# Building a binder for a greasy strand and its flanking loops

How does a small helical protein hold a surface that is mostly greasy but edged with acid? The target is inorganic pyrophosphatase from Halobacteria, an enzyme that splits pyrophosphate into phosphate; the sequence shown may be one domain of it. All structures and binding effects here are computed, plausible perhaps, but not measured.

Target sequence: MTGPLNLVTDVEQDFENGSVPETFMGVQTIPMGSRIKYEYRQEIPGIILDRMLHSEVRYPGGYGFIPQTNAGDGDPLDVLVLLEDPLLPGTVLEVQPVGVLRMLDDGEDDDKIVAKPVDEPRLDHVESREDIPEHERAEIEEFFKTYKNLEDDPDVVTNGIGPAEEAYDIVESGAERFTEES

The site combines a strand, Gly90 to Glu94, with a loop of prolines and leucines, Asp85 to Pro89, and the flexible start of the chain, Met1 to Asn6. Target Asp10 and Asp85 add negative charge. A binder must cover the greasy parts, satisfy exposed backbone groups and respect the acids.

The starting design is a 74-residue minibinder of three helices. Helices 1 and 2 do most of the modelled touching, and helix 3 reaches target Met1.

Starting design: SGKYEALYVFLQSAYYAAKNGWMSEDLIRKNLRMVMRDLKLTEEEVIEVARMVAEENGIDWEELLRLVRRLLEN

The two are predicted to dock like this:
């Protein structure tokens, strides 16, 4: 390999067979259950710890980003993947969106795509937000609403988890913005 | 291509997770199988990228190779 690694640009989406926005590759950066906010950086061997979360909370799924998307600010769209076991940072897997947590962080758009692994029989019945148990949806929303309360305590406004169709639209728009900005 | 870059980051993560006991080798193996399936990677490609990880990060190649071979077994 030559030159700097850039997983945002270099992990390819299979736009024809994977059919963005219906399925797409996601890159995992923070394992499910982690109180540690890891960050991927090219210049340091392995992953680095960004910080320990200051609250007694843990990521409710595998957290990462959707390569080859632009959320509108130059950064890729964020994804939370529903999982049975934690995935290591750098794990790439094919996922299907099932919802989107709509949120603002100090007035800035900070939506989280909620997705499932394409190959997970335990989630075959999950196609949209209503298929996720109400309490599980509430736990996801509560985590993102509060996990910074003892840190910089931004003004977080959440508007629930929207249905899969909204997630599809957001992913498609993000992929289009990435292509246009490239 | 981006699949080798993703594999590179994964193998760094796997090395430190195994070395520090952050994750069991059985779970790391499951992770590697998922990565190989979804990115269509061969065992030869995994070993070649692992060699680059060791060389570029000052990791003992023999140590990393032994780990990778264990992860590739059943």

## Round 1

Should Trp22Glu + Val35Thr be considered a gain-of-binding variant?

Prediction: Yes, it gains binding, and it becomes the current lead. Binder residue 22 sits in a loop with no steady target contact before or after. Residue 35, on helix 2, changes more: Val35 rests against target Thr91, while Thr35 hydrogen-bonds through its side chain to the backbone of target Val92. Binder Asn31 also gains a hydrogen bond to Thr91. A likely reason is that threonine's hydroxyl serves a polar strand backbone that valine cannot, though the two mutations are not separated.

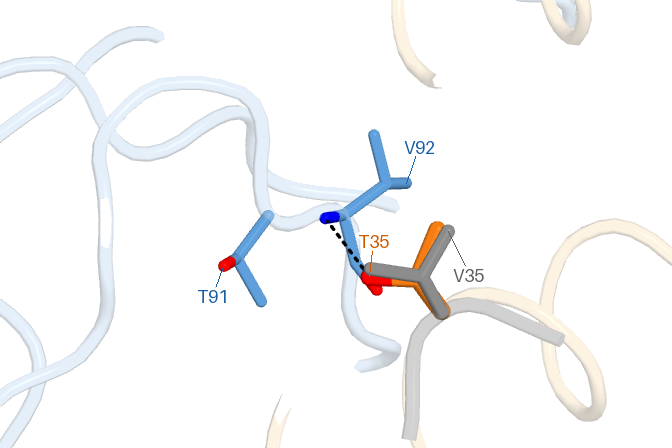
Close-up of Val35Thr near target Thr91 and Val92, with the old side chain gray, the new one orange and the target's residues blue. The close-ups each come from a single predicted structure, whose polar contacts are dashed; the discussion ignores those that don't recur across predictions.

## Round 2

Tell me plainly whether Lys30His + Thr35Phe helps or harms the binder's binding.

Prediction: It harms, by a large margin, so the current lead stays. In the lead, Lys30 on helix 2 forms a salt bridge with target Asp85, and Thr35 holds the backbone of target Val92. The variant's modelled complex is too uncertain for its new contacts to be read. Phenylalanine has no side-chain group to replace threonine's hydrogen bond, which may contribute; histidine's share is unknown.

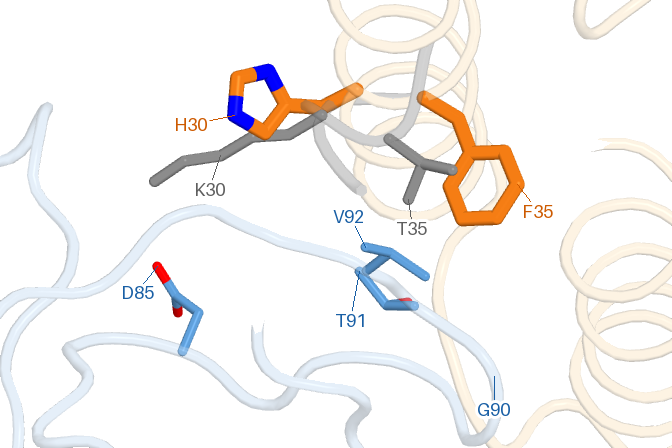
Close-up of Thr35Phe and Lys30His, with target Asp85, Gly90, Thr91 and Val92.

## Round 3

I'd be very thankful if you could tell me whether the Glu5Ala + Asp38Ala variant loses or gains affinity relative to the current lead.

Prediction: It gains affinity and becomes the current lead. Glu5, on helix 1, touches target Met1, Leu5 and Asp10 and hydrogen-bonds to the backbone of Asn6, but its negative charge lies close to that of Asp10. Ala5 keeps only the contact with Leu5. On helix 2, Asp38 gives up a hydrogen bond to the backbone of target Glu94, while Ala38 touches Met25, Val92 and Leu93. Binder Tyr8 loses Met1. Relief from the repulsion at Asp10 plausibly outweighs the lost contacts.

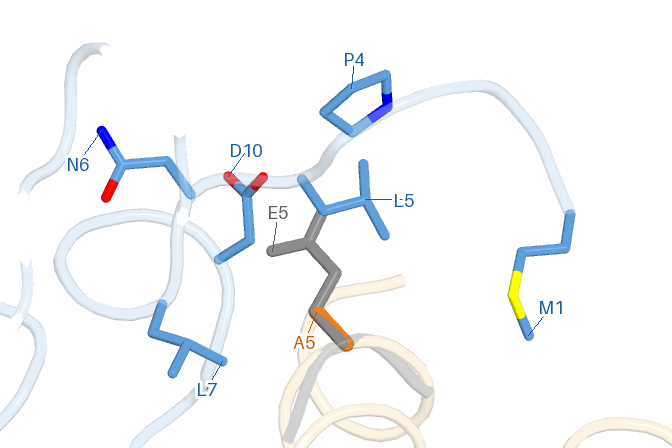
Close-up of Glu5Ala, with target Met1, Pro4, Leu5, Asn6, Leu7 and Asp10.

## Round 4

Should Gly2Asn + Ala5Val + Val9Gly + Phe10His be considered a gain-of-binding variant?

Prediction: No, it loses binding, and heavily; the current lead stays. Before the change, Gly2 pairs backbone to backbone with target Asp10, and Ala5 touches target Leu5. Further along helix 1, Val9 covers target Ile47 and Gly90, and Phe10 covers Leu88, Gly90 and Thr91. No trustworthy pose shows what replaces these contacts. Glycine has no side chain with which to cover a greasy patch, so Val9Gly is a plausible contributor, but four mutations arrive together.

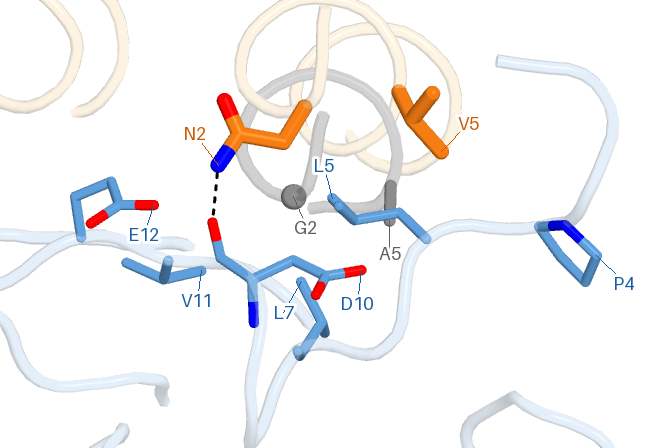
Close-up of Gly2Asn and Ala5Val, with target Pro4, Leu5, Leu7, Asp10, Val11 and Glu12.

## Round 5

Tell me plainly whether Ala6Ser + Ala17Pro helps or harms the binder's binding.

Prediction: It harms, and the current lead stays. Both positions are on helix 1. Ala6 only grazes target Leu7, Val11, Gly90 and Val92; Ser6 gains a hydrogen bond to the backbone of Gly90. Residue 17 has a faint contact with target Leu88 either way, and binder Ser13 loses its contact with Leu88. The contacts do not explain why the added hydrogen bond fails to pay off.

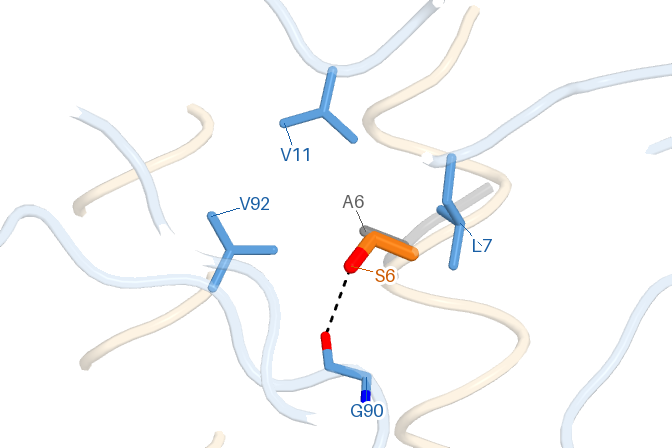
Close-up of Ala6Ser, with target Leu7, Val11, Gly90 and Val92.

## Round 6

I'd be very thankful if you could tell me whether the Val9Ala + Asn31Gln variant loses or gains affinity relative to the current lead.

Prediction: It loses affinity, by a large margin, and the current lead stays. Val9 covers target Ile47 and Gly90, whereas Ala9 makes only faint contact there and at Pro89. On helix 2, Gln31 keeps Asn31's contact with target Leu87 and its hydrogen bonds to Thr91 and the backbone of Leu88, and adds one to the backbone of Pro86. Nearby, binder Leu27 loses Pro86 and Ala38 loses Leu93. Alanine's smaller greasy surface may be part of the cost.

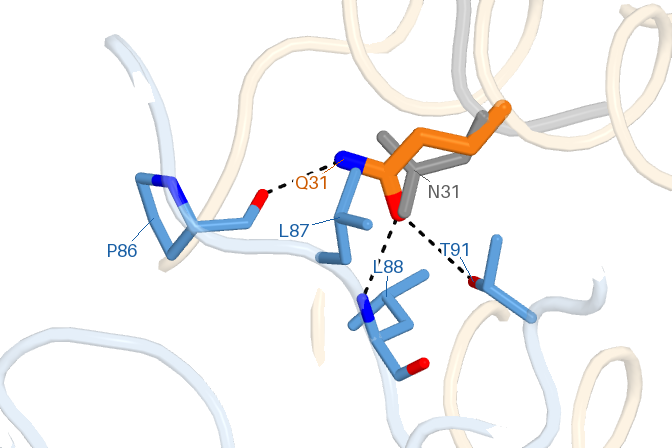
Close-up of Asn31Gln, with target Pro86, Leu87, Leu88 and Thr91.

## Round 7

Should Ser1His + Gly2Arg + Ala14Leu + Met52Val be considered a gain-of-binding variant?

Prediction: No, it loses binding, and by a lot; the current lead stays. His1 settles against target Leu5, which Ser1 only grazes. Arg2 lies against target Asp10, where Gly2 had a backbone hydrogen bond. Leu14 contacts target Leu88 no better than Ala14 did. On helix 3, Val52 loses Met52's contact with target Met1, perhaps because valine is shorter. Binder Val9 gains target Leu7 and Asn31 gains Leu88, while Ser13 loses Leu88. The contacts do not reveal which change costs most.

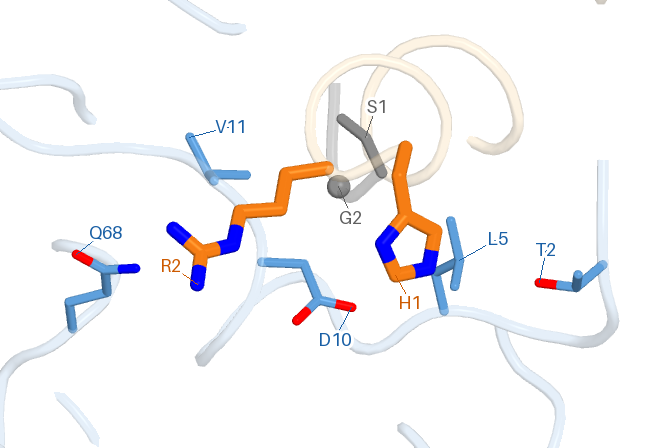
Close-up of Gly2Arg and Ser1His, with target Thr2, Leu5, Asp10, Val11 and Gln68.

## Round 8

Tell me plainly whether Val9Arg + Met34Phe + Leu39Phe + Lys40Ile helps or harms the binder's binding.

Prediction: It harms, severely, and the current lead stays. The lead has Val9 on target Ile47 and Gly90, Met34 on Leu87 and Leu93, and Leu39 on Val92. Lys40, in the loop after helix 2, makes a salt bridge with target Glu16. The variant gives no reliable pose to compare. Isoleucine carries no charge to answer Glu16, one possible factor among four mutations.

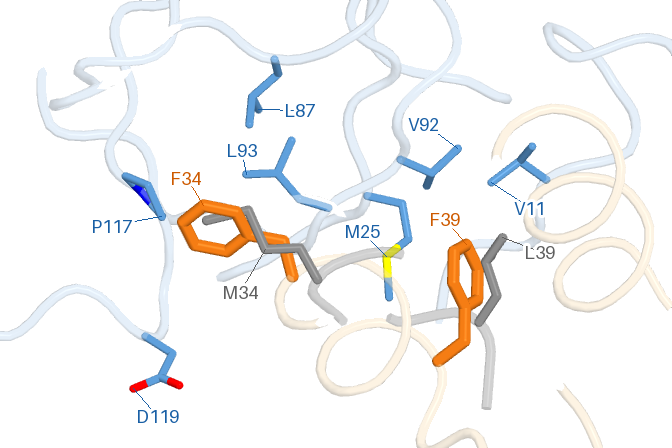
Close-up of Met34Phe and Leu39Phe, with target Val11, Met25, Leu87, Val92, Leu93, Pro117 and Asp119.

## Round 9

I'd be very thankful if you could tell me whether the Val9Ala + Met34Asn variant loses or gains affinity relative to the current lead.

Prediction: It loses affinity, again by a large margin, and the current lead stays. Val9 covers target Ile47 and Gly90 from helix 1; Met34 covers target Leu87 and Leu93 from helix 2. The new contacts cannot be read with confidence. Both mutations reduce greasy surface, and asparagine's polar side chain is a poor match for two leucines, which may explain some of the loss.

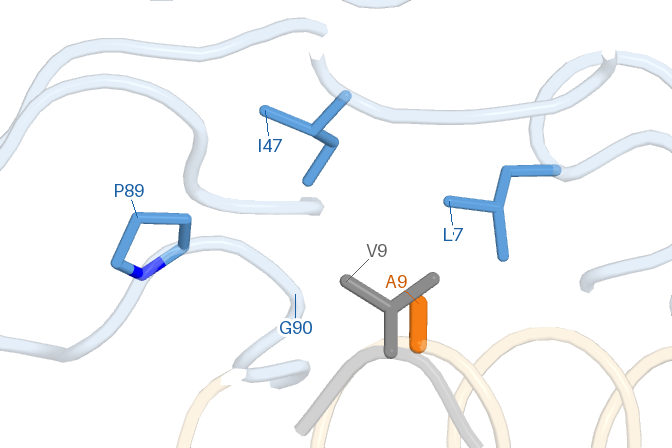
Close-up of Val9Ala, with target Leu7, Ile47, Pro89 and Gly90.

## Round 10

Should Ser13Leu + Ile28Ser be considered a gain-of-binding variant?

Prediction: No, it loses binding, with a large drop; the current lead stays. Ser13, on helix 1, touches target Leu88 and Pro89 and hydrogen-bonds to the backbone of Pro89. Ile28, on helix 2, rests on Leu88. The model settles on no dependable arrangement for the variant. Serine is smaller and more polar than isoleucine, so it probably suits Leu88 less well, but the pair cannot be untangled.

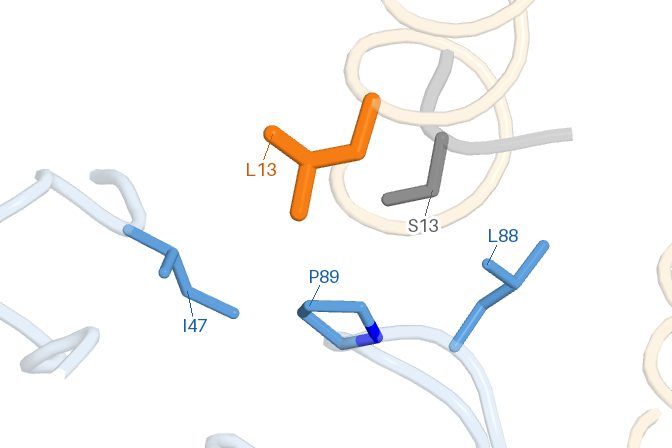
Close-up of Ser13Leu, with target Ile47, Leu88 and Pro89.

## Round 11

Tell me plainly whether Ala17Leu + Met34Val helps or harms the binder's binding.

Prediction: It harms, by a large margin, and the current lead stays. Leu17 makes a fuller contact with target Leu88 than Ala17 did, and binder Asn31 gains that residue too. Val34 keeps target Leu93 but loses Leu87, as might be expected of a smaller side chain. These modest exchanges do not account for so large a drop.

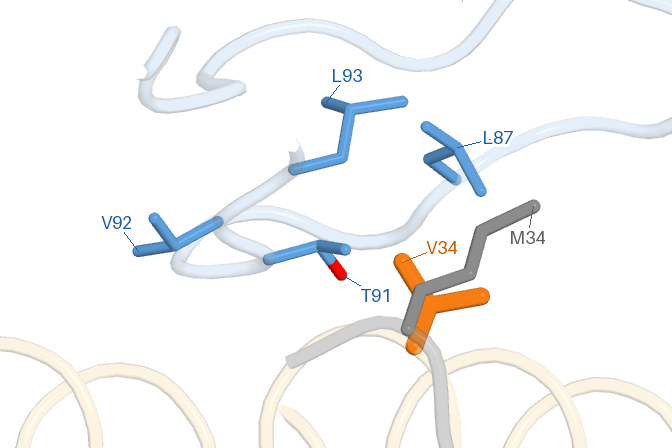
Close-up of Met34Val, with target Leu87, Thr91, Val92 and Leu93.

## Round 12

I'd be very thankful if you could tell me whether the Tyr4Ile + Lys30His + Asn31Phe + Arg37His variant loses or gains affinity relative to the current lead.

Prediction: It loses affinity, and by a lot, so the current lead stays. Tyr4 covers target Met1. Lys30 and Arg37 form salt bridges with target Asp85 and Asp119. Asn31 touches Leu87 and hydrogen-bonds to Thr91 and the backbone of Leu88. The variant's own contacts remain unresolved. Phenylalanine cannot replace asparagine's side-chain hydrogen bonds, a likely handicap, though not one isolated here.

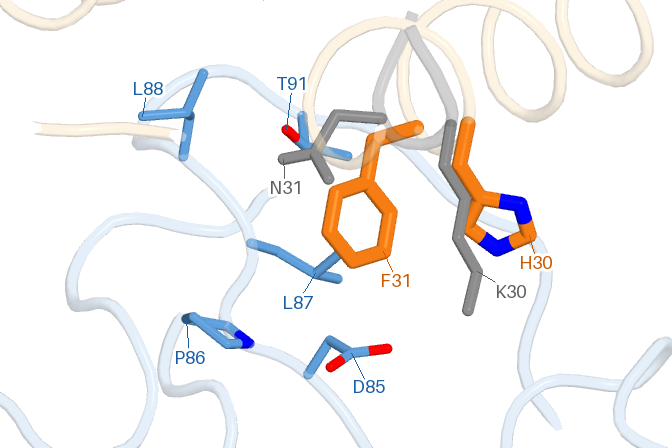
Close-up of Asn31Phe and Lys30His, the variant laid onto the earlier design's pose, with target Asp85, Pro86, Leu87, Leu88 and Thr91.

## Round 13

Should Ala17Glu + Leu27Arg + Ala38Phe + Met52Ile be considered a gain-of-binding variant?

Prediction: No, it loses binding, by a wide margin; the current lead stays. Glu17 gains contact with target Leu88. Arg27 keeps Leu27's contact with Asp85 but loses Pro86. Phe38 retains Met25, Val92 and Leu93 and adds Glu94, while Ile52 barely reaches Met1. Elsewhere, binder Ala5 gains target Leu7 and Tyr8 gains Pro45, but Phe10 loses Thr91, Ser13 loses Leu88 and Met23 loses Pro86. Replacing greasy Leu27 with a charged side chain may weaken the hold on the proline loop.

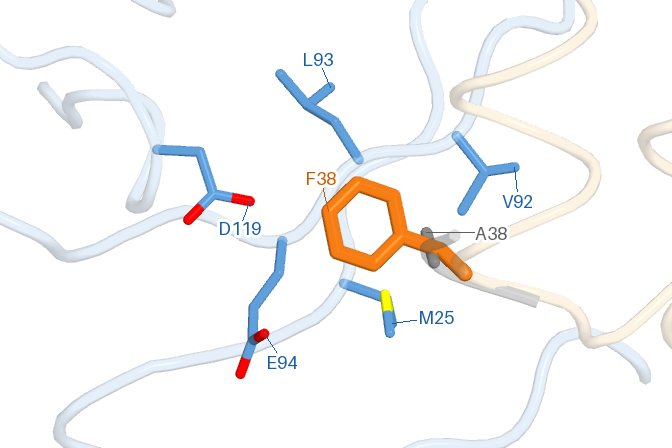
Close-up of Ala38Phe, with target Met25, Val92, Leu93, Glu94 and Asp119.

## Round 14

Tell me plainly whether Ser13Asp + Lys40Arg helps or harms the binder's binding.

Prediction: It harms, greatly, and the current lead stays. Asp13 still touches target Pro89 but loses Leu88 and the hydrogen bond to Pro89's backbone. Arg40 keeps the positive charge, yet the salt bridge with target Glu16 gives way to faint contact with Asp14, Phe15 and Glu16. Binder Val49 gains Met1. A negative charge at position 13 is probably a poor match for the greasy loop.

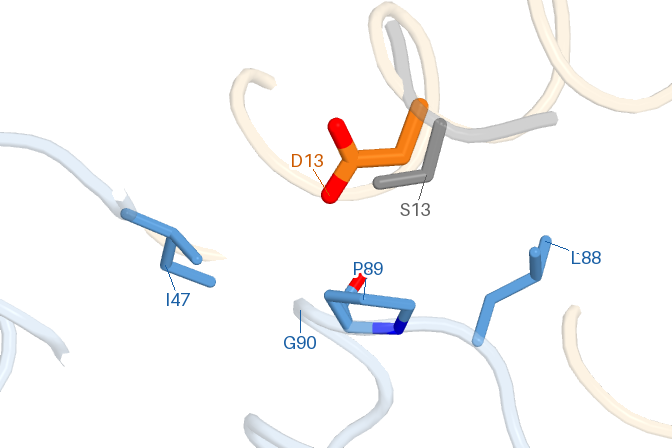
Close-up of Ser13Asp, with target Ile47, Leu88, Pro89 and Gly90.

## Round 15

I'd be very thankful if you could tell me whether the Leu7Pro + Ser13Ala + Ala38Leu + Met52Arg variant loses or gains affinity relative to the current lead.

Prediction: It gains affinity and becomes the current lead. Binder residue 7 has no steady target contact before or after. Ala13 keeps target Pro89 but gives up Leu88 and the backbone hydrogen bond. Leu38 covers the same Met25, Val92 and Leu93 as Ala38. Arg52 trades Met1 for target Leu5 and a hydrogen bond to the backbone of Gly3. Binder Ala5 gains target Asn6 and Leu7, and Tyr8 gains Leu5. Against that, Gly2 loses Asp10, Met34 loses Leu87 and Arg37 loses Asp119. Leucine's larger greasy surface at position 38 may help, but no mutation is isolated.

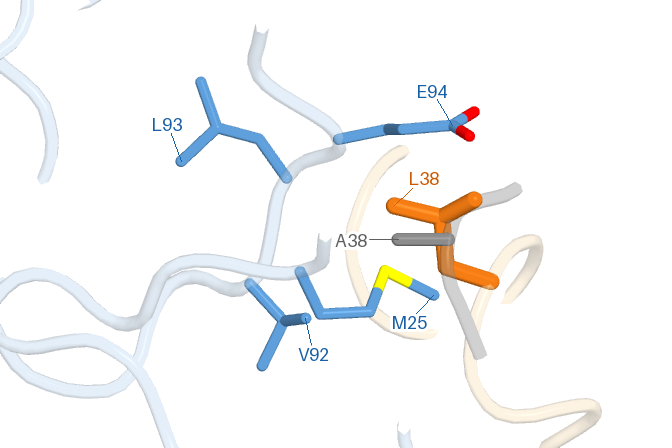
Close-up of Ala38Leu, with target Met25, Val92, Leu93 and Glu94.

## Round 16

Should Glu48Val + Arg52His be considered a gain-of-binding variant?

Prediction: No, it loses binding, by a large margin; the current lead stays. Both positions are on helix 3. Glu48 only grazes target Met1, and Val48 has no steady contact. His52 exchanges Arg52's contact with Leu5 and hydrogen bond to Gly3's backbone for contact with Met1 and a hydrogen bond to its backbone. Binder Tyr8 gains Met1 but loses Pro45 and Gly46, and Ala5 loses Asn6. Histidine's shorter side chain may favor this different, less productive grip.

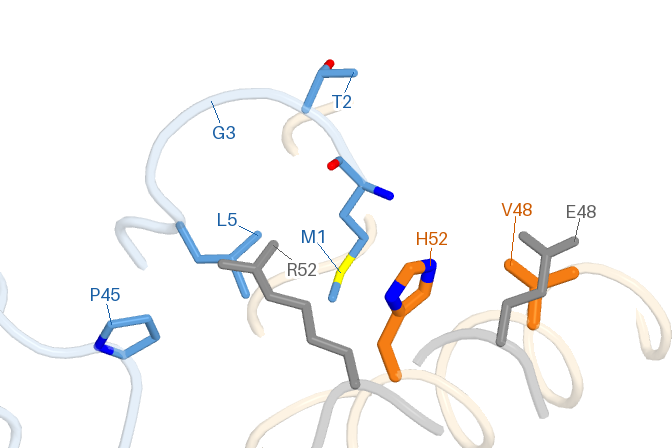
Close-up of Arg52His and Glu48Val, with target Met1, Thr2, Gly3, Leu5 and Pro45.

## The final design

The best design overall is the lead from Round 15, predicted to bind far better than the start. It carries Glu5Ala, Leu7Pro, Ser13Ala, Trp22Glu, Val35Thr, Asp38Leu and Met52Arg.

Final design: SGKYAAPYVFLQAAYYAAKNGEMSEDLIRKNLRMTMRLLKLTEEEVIEVARRVAEENGIDWEELLRLVRRLLEN

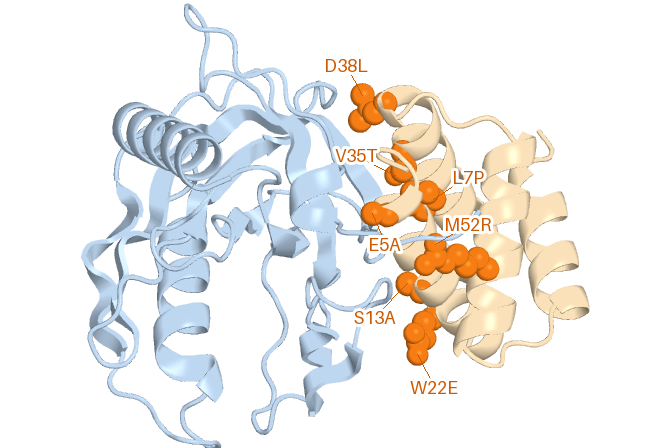
The whole final complex, target pale blue and binder pale orange, with side chains that differ from the start shown as orange spheres.

## What this target wants from a binder

The predictions favor a greasy core with a few well-placed polar groups. On helix 1, Val9 and Phe10 cover the Ile47, Leu88 and Gly90 region. Every variant that changes Val9, whether to glycine, alanine or arginine, fares far worse, always with other mutations alongside. On helix 2, Leu27, Ile28, Met34 and Leu39 call for greasy side chains, and no replacement tried at any of them is predicted to help. Position 38 accepts alanine and then leucine in improving rounds; phenylalanine appears only in a losing combination.

Polar side chains earn their place where they meet the strand or loop backbone: Thr35 at Val92, Asn31 at Leu88 and Arg52 at Gly3. Still, an extra hydrogen bond is no guarantee, as Ala6Ser and Asn31Gln show in their combinations. Nor is every one essential: Ser13Ala gives one up within an improving round, while leucine and aspartate at that position appear in losing ones.

Charge needs care. The predictions favor avoiding a negative side chain beside target Asp10, and keeping Lys30 and Lys40 near Asp85 and Glu16. Since nearly all mutations arrive in groups, these are preferences to test one at a time, not settled rules.